Mutating a nanobody against the antitoxin HipB

The target is the type II toxin-antitoxin system antitoxin HipB from Gammaproteobacteria: MIYSPKQLANQLLLIRTKNNWTQQDIAAKAGVKQATISNFENDPERCQLQTVFKIMQALQVHMQVSDTALNTMSDEDSW

The starting nanobody (VHH) is: QVQLQESGGGSVQPGGSLTLSCAASGYDDSIEVDGWFRQAPGKENEGVAAISYDGRSTTYADSVKGRFTISRDNAKDTVYLRMNSLKPEDTAIYYCASLYYDSRLRFYELYWGQGTQVTVSS

The predicted pose of the binder on its target:
């Protein structure tokens, strides 16, 4: 589960590494400067949301929004 | 489930060296990349180094390039971080992390170790 901009940035860094993409590669795909990717990876809380979506699209991932898991499966630790 | 255990932390003087190990258990073929992150006192965690499962792709934070080396031994299910020329600013809790991809559900999940302390002081 992702609960913060930093958790998102950490996971997206690993996805970039998995695909052997450089910051410059992602910047080119996202239509931003390389410094924008570097700043996102180091200080994601200051990145504009529009830019975050461009980065995710360049990394070939998307965001899904879901409810909590209370009505999908029993979570015994929750009770 | 994947469980990660770090080892190799400790105290060293500036200029010293340490090698961290991250041993995985419950490992399966869905792990795609492993990384090291660190959290210094009063700061948020930051990425240090990452390596793909096949070892062909690596990423380093600018602050550690040329000093740290990430490697892996898939026969032992272990990822290493060799840290040379250590500086006081490298003092932190170091966490290993593994990125899992579930192809049936099409989502990523990140597993974390419990962390190992590295202290660099004179």

Residues are numbered sequentially along each chain, without an antibody numbering scheme. The site centers on a helical stretch of HipB that presents hydrophobic Leu14 and Ile15 among polar Asn10, Gln11, Thr17 and Lys18, with Asn20 in the following loop. The nanobody meets it with all three CDRs and part of its framework.

All structures and effects here are computed, and none has been checked by experiment. Each step mutates the working design, the best so far, and is compared with it.

Step 1. Val33Ala/Asp34Asn in CDR1 is predicted to improve binding. Val33 lay against HipB Leu14, Thr17 and Lys18, while the smaller alanine keeps only Lys18. Asn34 grazes target Leu14, where aspartate had no steady contact, and the binder's Tyr108 and Leu110 gain contacts. Less bulk or the loss of a charge near a hydrophobic surface may be responsible, but the two cannot be separated. Both mutations enter the working design.

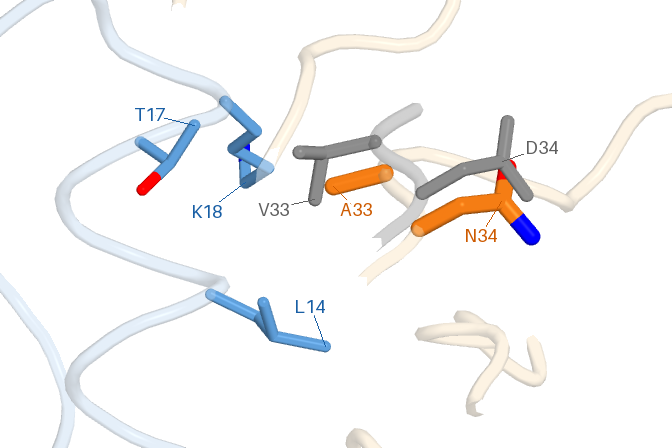
Val33Ala/Asp34Asn, with old side chains in gray, new ones in orange, and target Leu14, Thr17 and Lys18 in blue. Each close-up shows one of several predicted models, with close polar atoms joined by dashes; the text goes by what most predictions agree on, which may be fewer bonds.

Step 2. Ser52Ala/Thr59Tyr in CDR2 leaves predicted affinity about level. Ala52 settles against HipB Lys18 as the binder's Ala33 loses it, and Tyr59 exchanges a hydrogen bond to target Thr17 for packing against Leu13. Gains and losses seem to cancel, and neither mutation is kept.

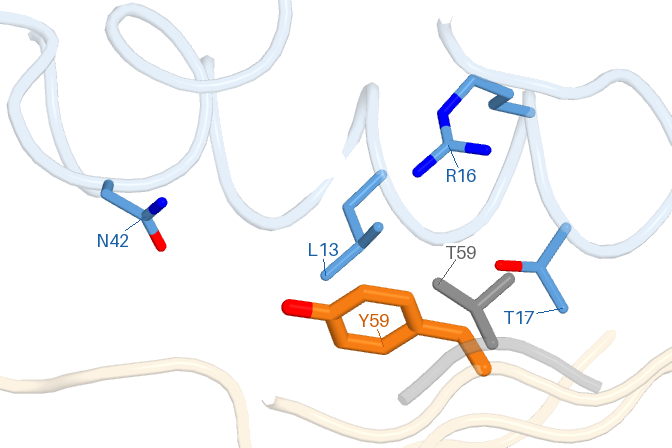
Thr59Tyr with target Leu13, Arg16, Thr17 and Asn42.

Step 3. With Glu32Asp/Leu110Ile, predicted affinity falls. In CDR1, the shorter aspartate still touches HipB Lys18 but loses the salt bridge. In CDR3, isoleucine retains leucine's contacts with target Asn10, Gln11 and Leu14. The lost ion pair is the more visible suspect, though neither mutation is tested alone.

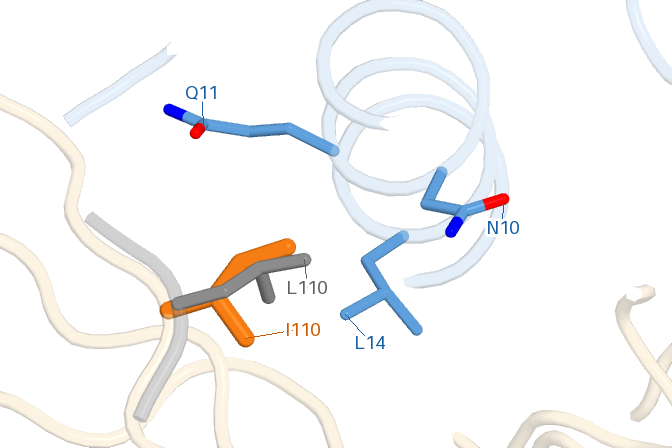
Leu110Ile with target Asn10, Gln11 and Leu14.

Step 4. Leu99Gly is expected to hurt binding severely. This CDR3 leucine covers HipB Leu14 and Ile15, and without it the complex can no longer be modelled reliably. Glycine probably leaves a hole in the hydrophobic center and may also loosen the loop.

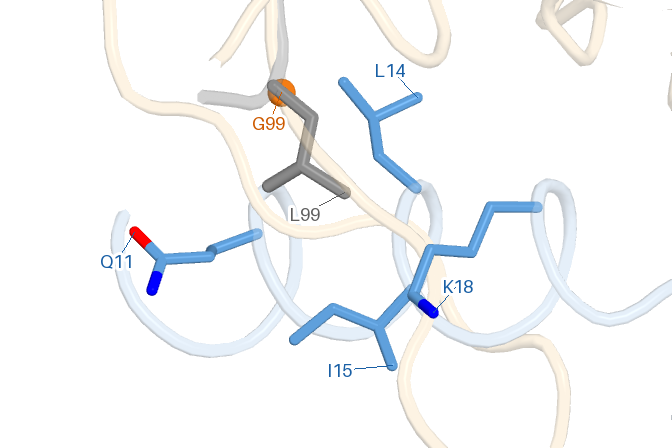
Leu99Gly, overlaid on the working design's pose, with target Gln11, Leu14, Ile15 and Lys18.

Step 5. Asn34Ser/Ile51Leu is predicted to impair binding. Before and after, binder position 34 only brushes HipB Leu14, and position 51 in CDR2 only brushes Thr17. The contacts do not explain the loss.

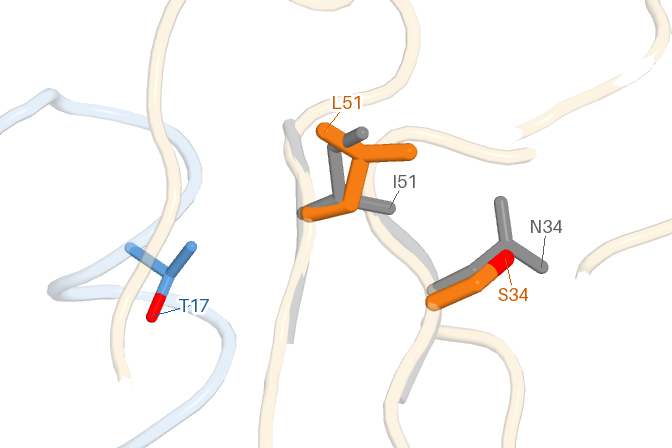
Asn34Ser/Ile51Leu with target Thr17.

Step 6. Leu105Ile makes no real difference to predicted affinity. Neither side chain at this CDR3 position holds a lasting contact with HipB, so a swap of isomers has little to act on. Leucine stays.

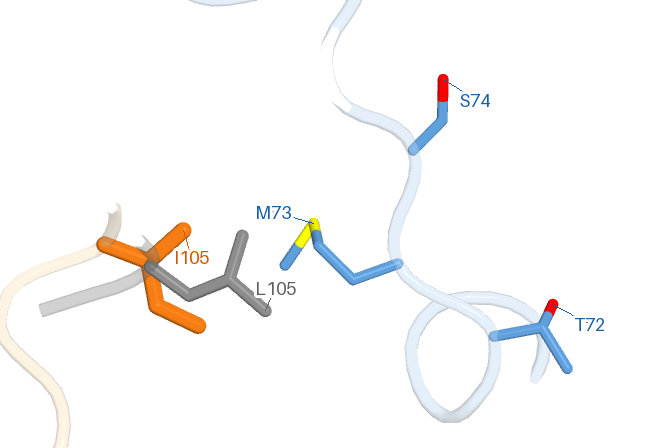
Leu105Ile with target Thr72, Met73 and Ser74.

Step 7. On making Leu110Trp, predicted affinity falls sharply. Tryptophan hydrogen-bonds to HipB Gln11 and reaches Ile15, but gives up Asn10 and Leu14, while the binder's Tyr108 loses its backbone hydrogen bond to Gln11. The large ring is probably a poor fit, despite its new contacts.

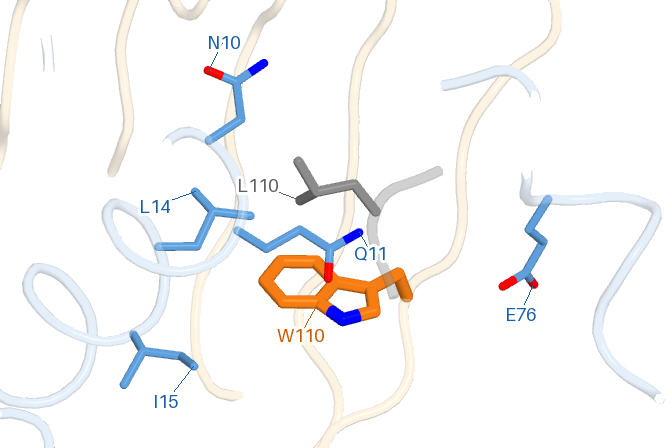
Leu110Trp with target Asn10, Gln11, Leu14, Ile15 and Glu76.

Step 8. Ser57Ala/Thr59Ile is expected to be roughly neutral. These CDR2 residues lose their hydrogen bonds to HipB Thr17 and Asn20. Ala57 still rests on target Asn20, and Ile59 lies against Leu13 and Thr17, so nonpolar contact may compensate. The working design is unchanged.

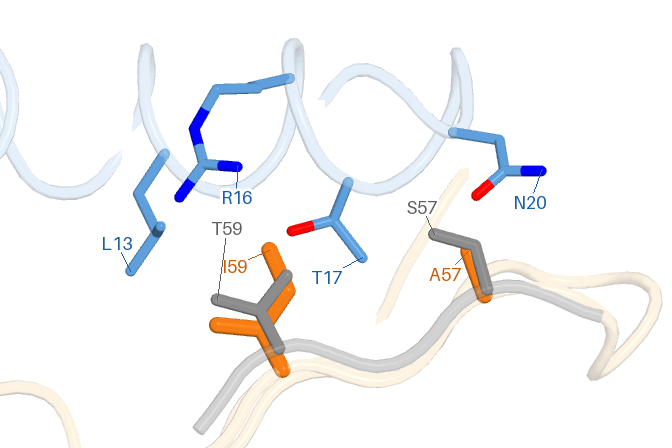
Ser57Ala/Thr59Ile with target Leu13, Arg16, Thr17 and Asn20.

Step 9. With Leu110Thr, predicted affinity rises. Leucine leaned on HipB Asn10, Gln11 and Leu14, whereas threonine hydrogen-bonds to Gln11 through both side chain and backbone. The binder's Tyr108 loses its backbone bond to that glutamine, but Leu99 now packs against it. A compact polar residue seems to suit the target's amide, and Thr110 is carried forward.

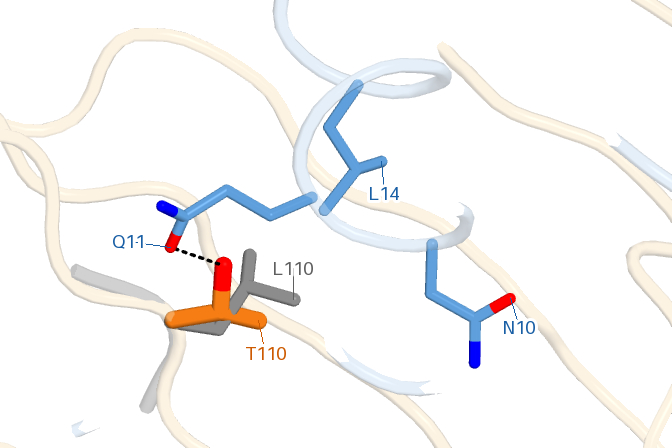
Leu110Thr with target Asn10, Gln11 and Leu14.

Step 10. Ser57Glu/Tyr108Phe is expected to hurt binding. Glutamate keeps a hydrogen bond to HipB Asn20 but loses serine's bond to the backbone of Thr17, whose carbonyl a carboxylate cannot donate to. Phe108 in CDR3 preserves tyrosine's packing against target Ile15, Lys18 and Val61. Suspicion falls on the glutamate, although this pair cannot prove it.

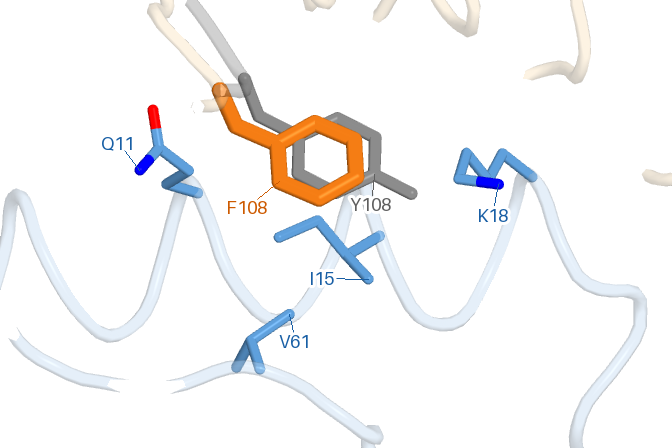
Tyr108Phe with target Gln11, Ile15, Lys18 and Val61.

Step 11. Ser57Arg also is predicted to impair binding. Arginine lies along HipB Thr17 and Asn20 without serine's hydrogen bonds, and the binder's Thr59 loses its own bond to Thr17. Long charged side chains of either sign appear to fit poorly here.

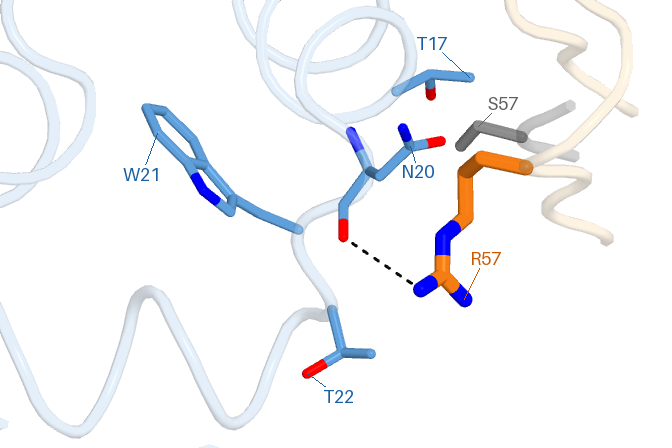
Ser57Arg with target Thr17, Asn20, Trp21 and Thr22.

Step 12. Ser57Gly is expected to help binding. Glycine gives up the hydrogen bonds to HipB Thr17 and Asn20 and only skims them, while the binder's Ser52 comes to rest against target Lys18. Extra room or backbone freedom may let CDR2 seat better, outweighing the lost bonds. Gly57 joins the working design.

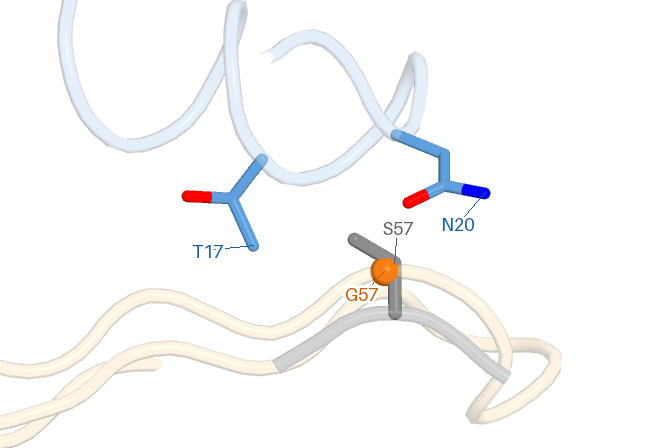
Ser57Gly with target Thr17 and Asn20.

Step 13. Under Leu99Lys/Tyr108Glu, predicted affinity falls steeply. Leu99 contacted HipB Gln11, Leu14, Ile15 and Lys18, and Tyr108 covered Ile15, Lys18 and Val61 while hydrogen-bonding to the lysine. The variant has no dependable binding geometry. Charges are probably costly on this largely nonpolar patch, though the blame cannot be divided.

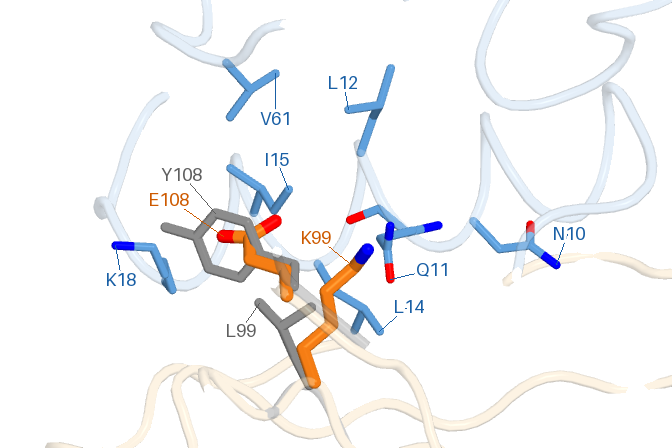
Leu99Lys/Tyr108Glu, overlaid on the working design's pose, with target Asn10, Gln11, Leu12, Leu14, Ile15, Lys18 and Val61.

Step 14. Thr59Tyr on its own leaves predicted binding much as it was. Tyrosine keeps contact with HipB Leu13 and drops the hydrogen bond to Thr17, while framework Phe37 of the binder also reaches Leu13. As in steps 2 and 8, the bond looks replaceable. Threonine remains.

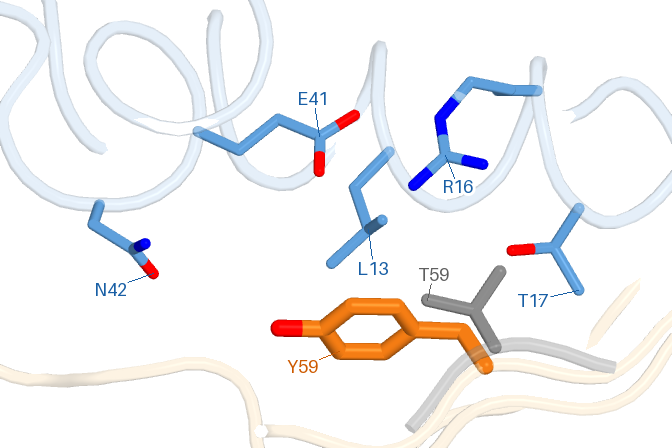
Thr59Tyr with target Leu13, Arg16, Thr17, Glu41 and Asn42.

Step 15. Thr110Leu, a reversion, is predicted to impair binding. Packing against HipB Asn10, Gln11 and Leu14 returns, as does the backbone bond from the binder's Tyr108 to Gln11. However, threonine's hydrogen bonds go, Leu99 leaves target Gln11, and Tyr108 leaves Val61. The preference seen in step 9 thus holds with Gly57 present.

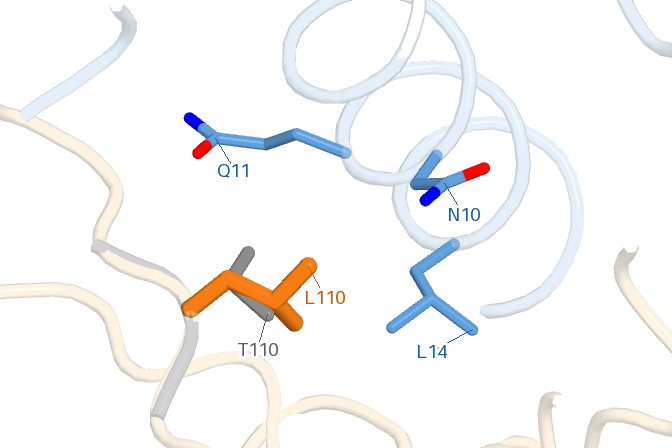
Thr110Leu with target Asn10, Gln11 and Leu14.

Step 16. With Tyr108Phe alone, predicted affinity holds steady. The hydrogen bond to HipB Lys18 disappears, but the ring still covers Ile15, Lys18 and Val61. The ring evidently matters more than the hydroxyl, which points further toward Glu57 as the problem in step 10. Tyrosine is retained.

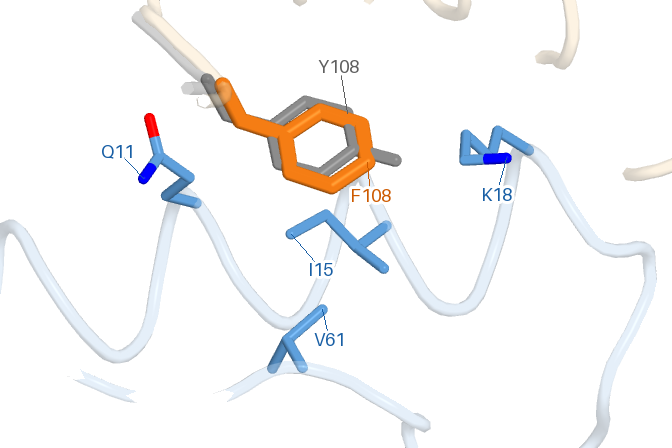
Tyr108Phe with target Gln11, Ile15, Lys18 and Val61.

Step 17. Leu99Trp is expected to hurt binding badly. Tryptophan touches the same HipB residues as leucine, namely Gln11, Leu14, Ile15 and Lys18, but the binder's Tyr108 loses its hold on Ile15 and Lys18. The bulkier ring probably crowds out its neighbor, so hydrophobicity alone is not enough.

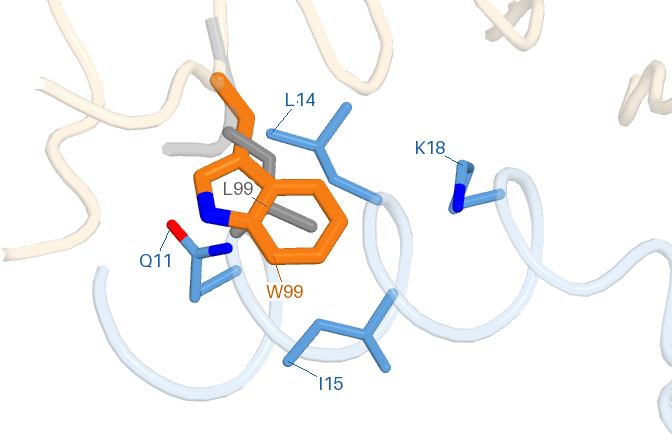
Leu99Trp with target Gln11, Leu14, Ile15 and Lys18.

Step 18. For Ser103Arg/Thr110Leu, predicted affinity falls. CDR3 position 103 forms no steady contact with HipB as either residue. Leu110 again trades hydrogen bonds to target Gln11 for packing, and the binder's Leu99 loses that glutamine. Step 15 suggests that the reversion is enough to explain the drop.

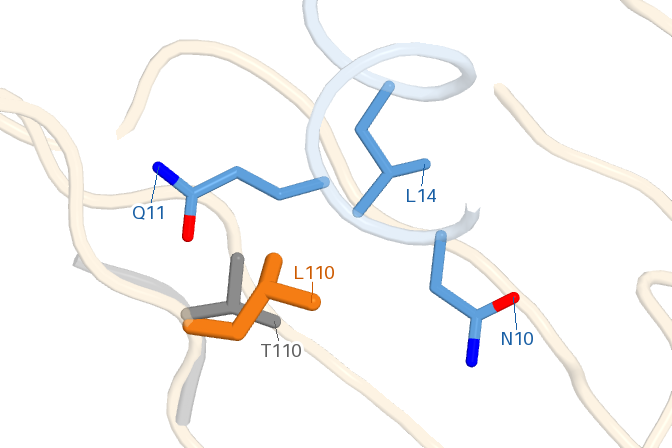
Thr110Leu with target Asn10, Gln11 and Leu14.

The best design is the one from step 12, carrying Val33Ala/Asp34Asn/Ser57Gly/Leu110Thr. It has a confidently modelled interface and is predicted to bind far better than the start.

Its sequence is: QVQLQESGGGSVQPGGSLTLSCAASGYDDSIEANGWFRQAPGKENEGVAAISYDGRGTTYADSVKGRFTISRDNAKDTVYLRMNSLKPEDTAIYYCASLYYDSRLRFYETYWGQGTQVTVSS

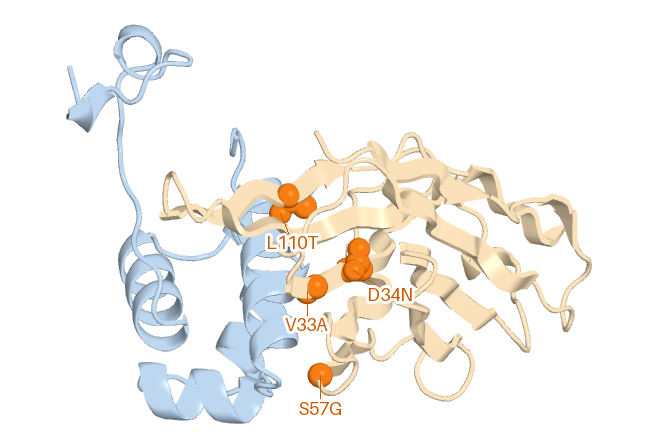
The whole final complex, with HipB in pale blue, the nanobody in pale orange, and side chains that differ from the start as orange spheres.

Against HipB, the predictions favor a close-fitting hydrophobic center: leucine at binder position 99 over target Leu14 and Ile15, and tyrosine or phenylalanine at 108 over Ile15, Lys18 and Val61. Around it, they favor threonine at 110 to hydrogen-bond with target Gln11, glycine at 57 beside Thr17 and Asn20, and Ala33 with Asn34 as a pair. Binder Glu32 seems worth keeping for its salt bridge to target Lys18, while position 59 accepts polar or nonpolar residues. Framework Phe37 and Asn45 contact the target's helix near Asn10 but were never varied.

The predictions argue against glycine at binder position 99, tryptophan at 99 or 110, charges placed together at 99 and 108, and long charged residues at 57. On this surface, they reward a side chain that fits and leaves its neighbors room over one that merely adds bulk.